Interviewer: The target is CheA histidine kinase from Halobacteria: MGLKVDVRKLDLFNQMAKEGSGTVAENLGQLTGLDATVRTSQINFLDIEDVKTHIGDDKGVGIYVELNEPPYGYVLFLLEPADSKQMASAMMGGMGEPSEGEGFSDMERSAMQEIGNIMTSAFIDGWANVLETTIDMGTPNFVFGPADGIIDEMGGWPDSDLVFVVDSRITVDDGDLGMTVYTFPELEDLVALIQDIDLDTDVAKDTEASDILD

The starting nanobody, numbered sequentially like the target, is: EVQLVESGGGVVQPGGSLRLSCAASGFTDGVISMYWYRQAAGIERELIASIWYDGAIIYADSVKGRFTISRDNSENTMYLQMNSLRAEDTGLYYCVKYGRSRSGGGRIRARLHWGQGTLVTVSS

Predicted structure:
Amino acid sequence: MGLKVDVRKLDLFNQMAKEGSGTVAENLGQLTGLDATVRTSQINFLDIEDVKTHIGDDKGVGIYVELNEPPYGYVLFLLEPADSKQMASAMMGGMGEPSEGEGFSDMERSAMQEIGNIMTSAFIDGWANVLETTIDMGTPNFVFGPADGIIDEMGGWPDSDLVFVVDSRITVDDGDLGMTVYTFPELEDLVALIQDIDLDTDVAKDTEASDILD
Amino acid sequence: EVQLVESGGGVVQPGGSLRLSCAASGFTDGVISMYWYRQAAGIERELIASIWYDGAIIYADSVKGRFTISRDNSENTMYLQMNSLRAEDTGLYYCVKYGRSRSGGGRIRARLHWGQGTLVTVSS
């Protein structure tokens, strides 16, 4: 059985990502002085092993939150450790140097938790506005480790079914720093929310999801 | 409607002390992440103190050891105790909170919310 989705409703995924990412960029700029921009968004249907292969197993920093209301699922910000340490330092007013070595100091973890609170809240409220609803979320989690292991830590993935994934790239300071935002909404709940949205009067078409992805 | 109301500013001699308060209302998430910025005439606003989501506290080097930030979540209020004040501390002090609010048209927006500021003048 195939999923049929109005092309204009699928474009809402890009609007959700752009609205959320734009608010993240604005708030990071005000708090850290870093200049952030939104680059691209993609929509994919992948099994979880393809997601893990795409992400790889290099060490990364994950900041993720679980949504407590429809569309449910997760939002994950994934950063390289060096970039995360630079953002933490910027959050601390540029004072002190990033800690040396592989691990994160207690203060760096706290800075990333605060950045996570900002990024996840802003991103999700962009979704909520596009979806014309409210979305409650849990407390953001900070994880440092192999990137594919972060996916496993989030948990709850179907063994053989596809996972719906929206990913966005955010760059900071002219591309010197970057992060990728992955979103994993529960597809059935998201589709239900989208079908309730009152779009402009144009006639909807049957469209495969790949028709709107790059 | 959200509001951030600063109070406690005034004129003080060098070496003196002031205690600023910021009362927050209309937020759904209480008083969790909050910040103090200051702005001297003709200068960009600078972050001088913050208390983060997990309770961590950060100070700018220019105020470290002299200023103390605190919060009372039961009163939805943040404080800034300013001791050993200097002429360069003169400026407009803003309370800033990251939080959710309902904007016009019923939209919810997570963003930084700024108070109107309270003036601190340090002069002989």
């Amino acid at each position: 059985m195939g999923l049929k989705v109005d092309v204009r409703k699928l474009d809402l995924f890009n609007q959700m990502a752009k609205e959320g990412s734009g608010t993240v960029a604005e708030n990071l700029g005000q708090l850290t002085g870093l200049d952030a921009t939104v680059r691209t968004s993609q929509i994919n249907f992948l099994d979880i092993e393809d997601v893990k292969t795409h992400i790889g197993d290099d060490k990364g920093v994950g900041i993720y939150v679980e949504l407590n209301e429809p569309p449910y699922g997760y939002v994950l910000f994934l950063l390289e450790p060096a970039d995360s340490k630079q953002m933490a330092s910027a959050m601390m007013g540029g004072m002190g140097e990033p800690s040396e070595g592989e691990g994160f100091s207690d203060m760096e973890r706290s800075a990333m938790q605060e950045i996570g609170n900002i990024m996840t809240s802003a991103f999700i409220d962009g979704w909520a506005n596009v979806l014309e609803t409210t979305i409650d979320m849990g407390t953001p989690n900070f994880v440092f480790g192999p990137a594919d292991g972060i996916i496993d830590e989030m948990g709850g993935w179907p063994d053989s079914d596809l996972v719906f994934v929206v990913d966005s790239r955010i760059t900071v300071d002219d591309g010197d720093l970057g992060m990728t935002v992955y979103t994993f909404p529960e597809l059935e709940d998201l589709v239900a929310l989208i079908q309730d949205i009152d779009l402009d009067t144009d006639v909807a078409k049957d469209t495969e999801a790949s028709d709107i992805l790059d | 409607e959200v509001q951030l109301v600063e109070s406690g500013g005034g004129v003080v001699q060098p070496g003196g002390s002031l205690r600023l308060s910021c009362a927050a209302s209309g937020f759904t998430d209480g008083v969790i992440s909050m910040y103090w910025y200051r702005q001297a005439a003709g200068i960009e606003r600078e972050l001088i103190a913050s208390i983060w989501y997990d309770g961590a506290i950060i100070y700018a080097d220019s105020v470290k050891g002299r200023f103390t930030i605190s919060r009372d979540n039961s009163e939805n209020t943040m404080y800034l105790q300013m001791n050993s004040l200097r002429a360069e501390d003169t400026g407009l002090y803003y309370c800033v909170k990251y939080g959710r609010s309902r904007s016009g048209g019923g939209r919810i927006r997570a963003r930084l919310h700024w108070g109107q500021g309270t003036l601190v003048t340090v002069s002989s």

Designer: All structures and binding effects here are predictions, not measurements.

Interviewer: Does changing the binder's serine 33 to arginine and tyrosine 35 to histidine outperform the start, our first reference?

Designer: No, it is predicted to underperform badly. Both original residues hydrogen-bond to target Glu114, and Tyr35 rests against target Leu31 and Met91. The variant cannot be placed reliably, so contacts cannot explain the loss.

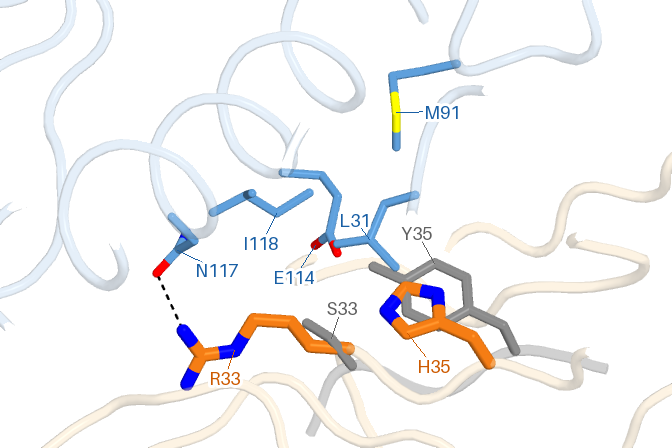
Serine 33 to arginine and tyrosine 35 to histidine, old side chains gray and new orange, with target Leu31, Met91 and Glu114 in blue. Each close-up shows one of several predicted models, with close polar atoms joined by dashes; a bond that most other predictions lack is treated as absent in the text.

Interviewer: My colleague thinks tyrosine 35 to isoleucine with arginine 111 to lysine binds more poorly. Is that true?

Designer: No, predicted binding is comparable, so the reference stays. Ile35 loses the bond to target Glu114 and only grazes Leu31, suggesting that bond is dispensable. Either residue at 111 just brushes target Asn27.

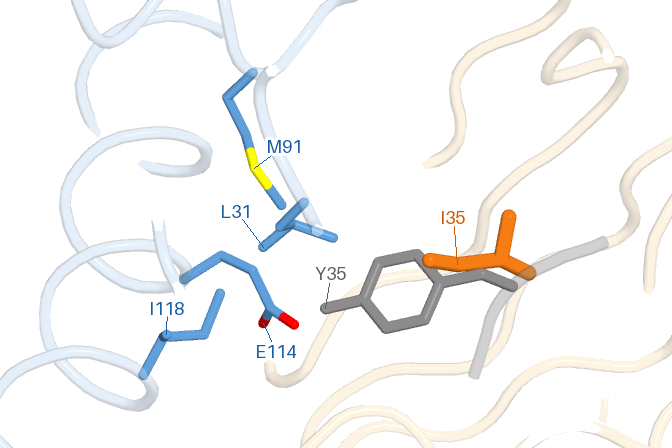
Tyrosine 35 to isoleucine, near target Leu31, Met91 and Glu114.

Interviewer: Would tyrosine 53 to leucine with alanine 110 to histidine mature affinity?

Designer: Yes, predicted affinity improves, making this the reference. Leu53 trades target Thr139 for Asn117, keeping its backbone bond to Glu114. His110 lies against target Ser121, as alanine did, but adds hydrogen bonds to Asp125 and Asn27. Its polar ring plausibly suits the aspartate, though either change could be responsible.

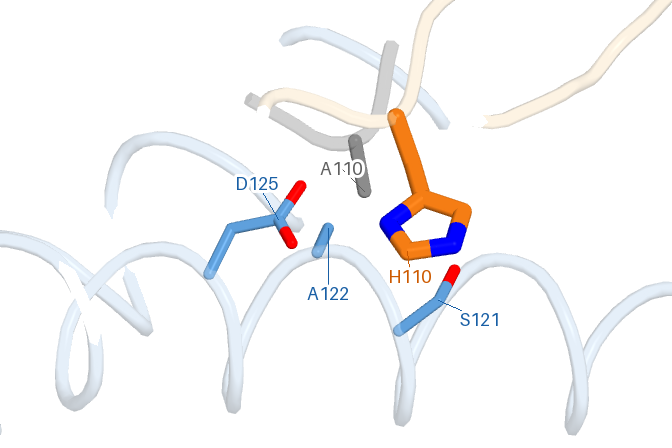
Alanine 110 to histidine, near target Ser121 and Asp125.

Interviewer: Does leucine 53 to tyrosine with tyrosine 98 to histidine bind more tightly?

Designer: No, less tightly in the prediction. Tyr53 regains target Thr139. His98 bonds to target Asn117 but loses tyrosine's hydrogen bonds to Ser121 and the Ile118 backbone. A smaller, more polar ring may suit that isoleucine poorly.

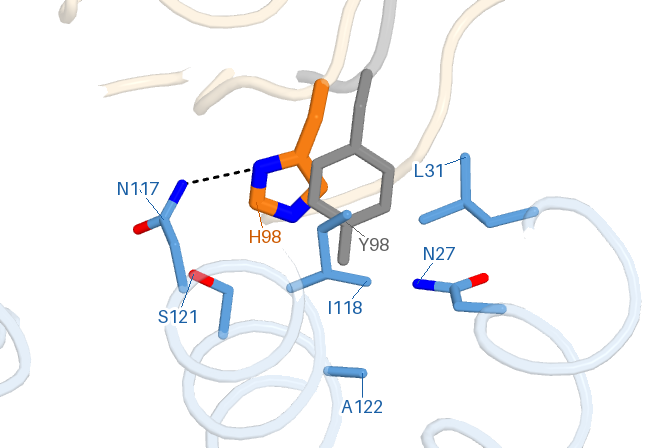
Tyrosine 98 to histidine, near target Asn117, Ile118 and Ser121.

Interviewer: Is serine 33 to arginine with arginine 107 to glycine predicted to strengthen or weaken binding?

Designer: To weaken it greatly. In the reference, Ser33 bonds to target Glu114 and Arg107 touches target Asn129; the variant has no dependable binding geometry. Both Arg33 variants so far behave this way, suggesting arginine is too bulky there.

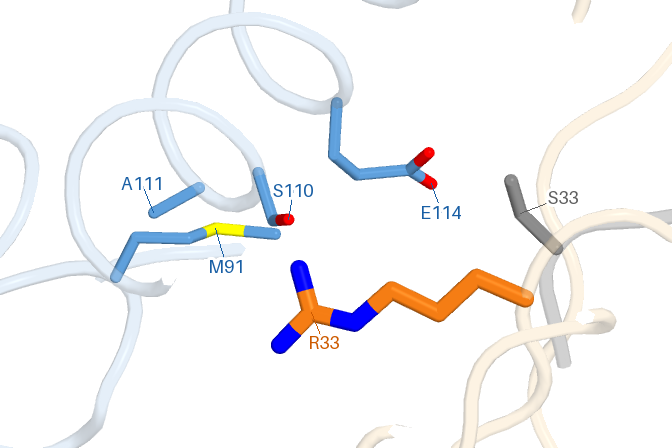
Serine 33 to arginine, near target Met91, Ser110 and Glu114.

Interviewer: Is it correct that tyrosine 98 to serine with arginine 109 to asparagine outperforms the reference?

Designer: No, it is predicted to underperform. Ser98 scarcely reaches target Ile118, giving up tyrosine's packing and hydrogen bonds. Asn109 loses only a glancing contact with target Asp125, so serine seems the likelier cause.

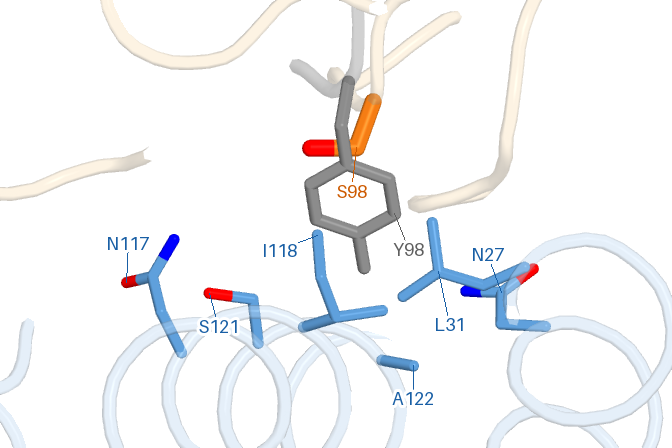
Tyrosine 98 to serine, near target Ile118 and Ser121.

Interviewer: My colleague expects poorer binding from leucine 53 to lysine with leucine 112 to isoleucine. Do you agree?

Designer: Yes, predicted binding is weaker. Lys53 keeps leucine's contacts with target Glu114 and Asn117, while Ile112 retains target Gln30 and Leu31 and adds Asn27. These contacts don't explain the decline.

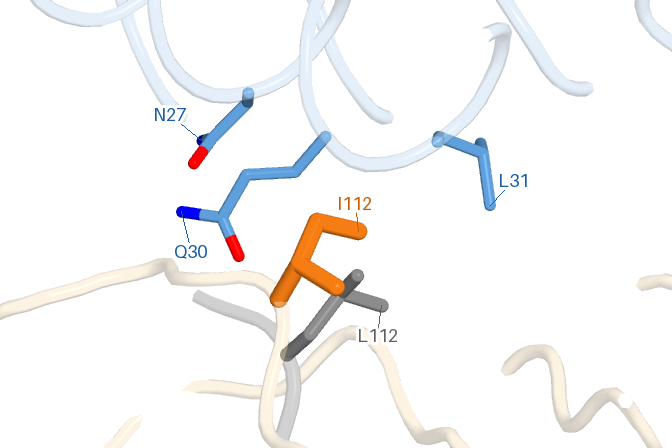
Leucine 112 to isoleucine, near target Asn27, Gln30 and Leu31.

Interviewer: Would isoleucine 58 to methionine with arginine 107 to glycine count as an improvement?

Designer: Yes, computed affinity rises, and this becomes the reference. Met58 keeps target Met92 but loses Met107. Gly107 gives up target Asn129, while binder Arg109 settles against target Asp125. Glycine's flexibility might let the loop adjust, but the contacts offer no clear explanation.

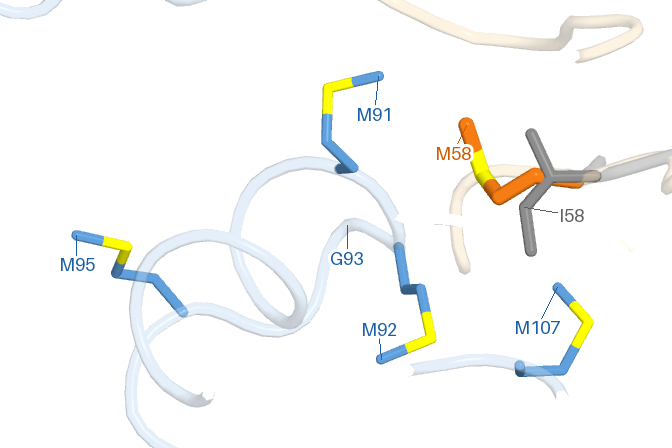
Isoleucine 58 to methionine, near target Met92 and Met107.

Interviewer: Does serine 33 to glutamate with tyrosine 98 to alanine give higher affinity?

Designer: No, predicted affinity is far lower. Glu33 bonds to target Asn117 instead of Glu114 and presses against that glutamate, probably bringing like charges together. Ala98 loses target Ile118 and Ser121, and binder His110 loses its side-chain bond to target Asp125.

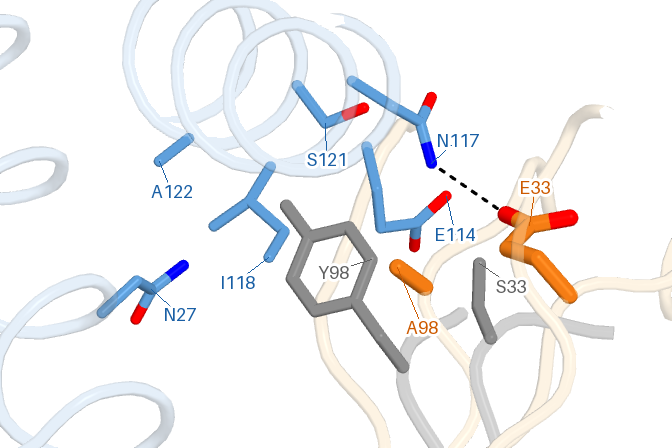
Serine 33 to glutamate and tyrosine 98 to alanine, near target Glu114, Asn117 and Ile118.

Interviewer: Does leucine 112 to aspartate strengthen or weaken binding?

Designer: It is predicted to weaken it. Leucine nestles against target Gln30 and Leu31, whereas aspartate merely skims Asn27 and Gln30. The binder shifts, and its Tyr98 loses its hydrogen bonds. A short, charged side chain seems ill suited to covering a leucine.

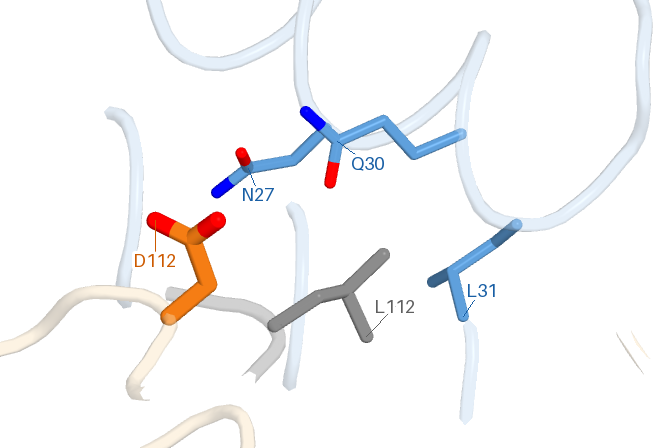
Leucine 112 to aspartate, near target Asn27, Gln30 and Leu31.

Interviewer: Does aspartate 54 to serine with histidine 110 to lysine outperform the reference?

Designer: No, it is predicted to fall far short. Ser54 preserves the hydrogen bond to target Ser110. Lys110 stays against target Ser121 but bonds to Asn117 instead of Asp125, so positive charge apparently doesn't reproduce histidine's fit. Neither change is isolated, though.

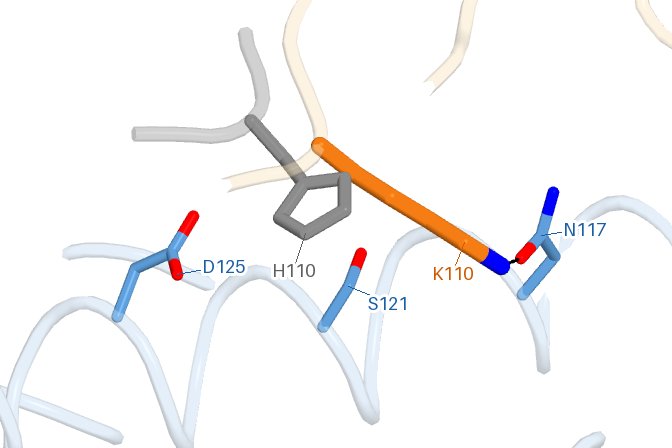
Histidine 110 to lysine, near target Asn117, Ser121 and Asp125.

Interviewer: Is my colleague right that tryptophan 52 to leucine with leucine 53 to tyrosine lowers affinity?

Designer: Yes, modelled affinity drops. Trp52 spans target Met91, Met107, Ser110, Ala111 and Glu114; leucine reaches only Ser110 and Glu114. Tyr53 retains target Glu114 and Asn117, so losing tryptophan's broad hydrophobic face probably matters more.

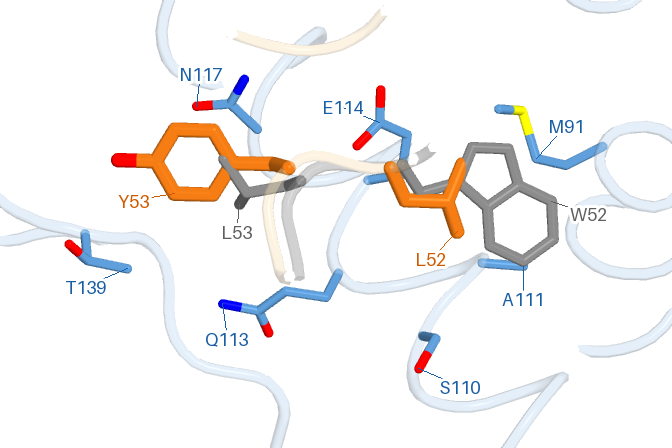
Tryptophan 52 to leucine and leucine 53 to tyrosine, near target Met91, Glu114 and Asn117.

Interviewer: Would tyrosine 98 to isoleucine enhance binding or erode it?

Designer: It enhances predicted binding and becomes the reference. Ile98 gives up hydrogen bonds to target Ile118 and Ser121 but fits against Leu31, Asn117 and Ile118. Binder Ser33 also gains a bond to target Asn117. Alongside the histidine, serine and alanine variants, this suggests position 98 needs hydrophobic bulk more than hydrogen bonds.

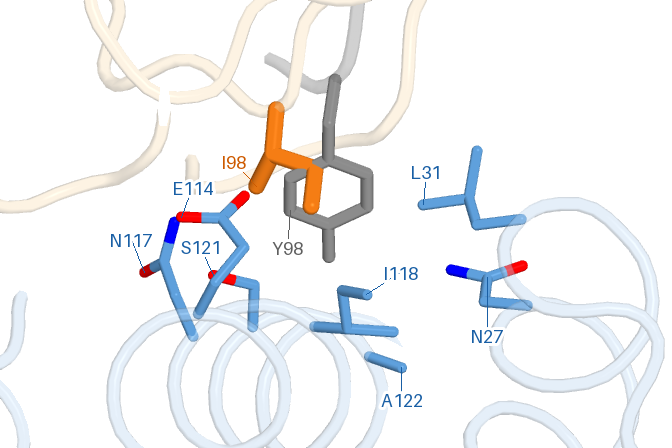
Tyrosine 98 to isoleucine, near target Leu31, Asn117 and Ile118.

Interviewer: Does the arginine 109 to phenylalanine variant bind more tightly?

Designer: No, about as tightly by prediction, so arginine stays. Phenylalanine keeps target Thr134 but loses the Asp125 salt bridge, Ala128 contact and Asn129 hydrogen bond. Binder Arg111 picks up target Asn129, perhaps compensating.

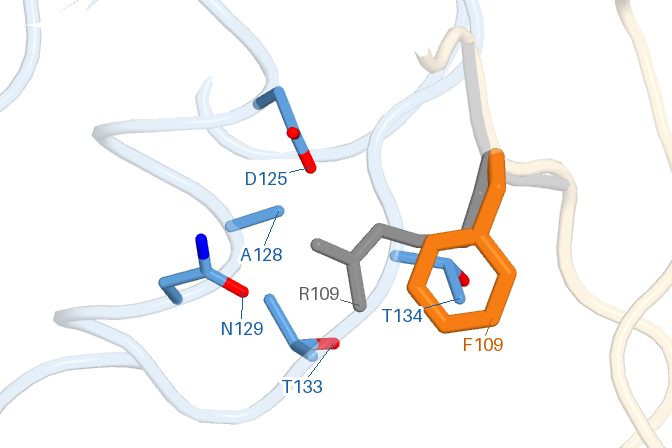
Arginine 109 to phenylalanine, near target Asp125, Asn129 and Thr134.

Interviewer: Does leucine 53 to arginine with histidine 110 to alanine strengthen or weaken binding?

Designer: It is predicted to weaken it sharply. In this reference, Leu53 also touches target Pro140, and His110 bonds to target Asp136 and the Met137 backbone. Those contacts vanish, along with binder Arg100's salt bridge to target Asp136. Ala110's backbone bonds to target Asn27 and Asp125 apparently cannot replace that hold on the target's loop.

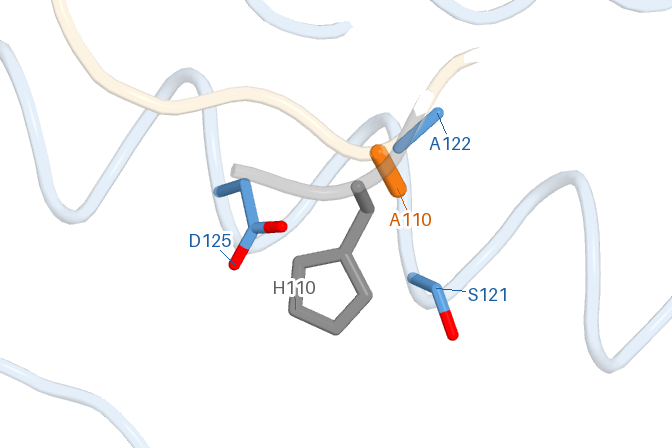
Histidine 110 to alanine, with the old binder overlaid on the new pose, near target Ser121 and Asp125.

Interviewer: Does the valine 96 to leucine variant outperform the reference?

Designer: No, predicted performance is on par, so valine stays. Leucine sits against target Leu31, which valine hardly reaches, but the added contact brings no evident benefit.

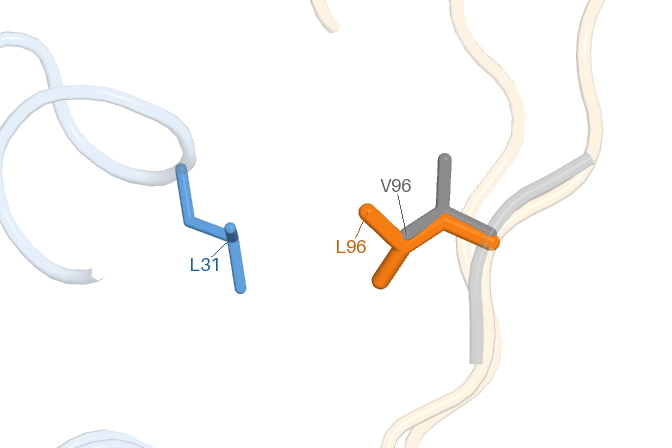
Valine 96 to leucine, beside target Leu31.

Interviewer: Which design ranks highest overall?

Designer: The one carrying Leu53, Met58, Ile98, Gly107 and His110, predicted to bind far better than the start: EVQLVESGGGVVQPGGSLRLSCAASGFTDGVISMYWYRQAAGIERELIASIWLDGAIMYADSVKGRFTISRDNSENTMYLQMNSLRAEDTGLYYCVKIGRSRSGGGGIRHRLHWGQGTLVTVSS

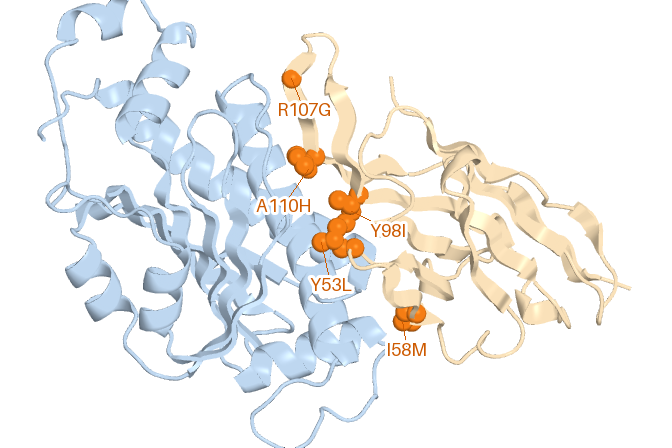
The final complex, target pale blue and binder pale orange, with side chains that differ from the start as orange spheres.

Interviewer: What does this target want from a binder?

Designer: The predictions favor hydrophobic cover for its helices: a broad aromatic at binder position 52 over target Met91 and Met107, with isoleucine at 98 and leucine at 112 around target Leu31. They also favor small, polar Ser33 beside target Glu114, and His110 reaching target Asp136 and Met137, together with Leu53. Binder Met58 and Gly107 are supported only as a pair, while positions 35, 96, 109 and 111 show some tolerance.

They disfavor aspartate at binder position 112 and, judging from combined changes, large charged residues at 33, small or more polar replacements at 98, leucine at 52, and lysine or arginine at 53. Variants replacing His110 with lysine or alanine also rank far lower.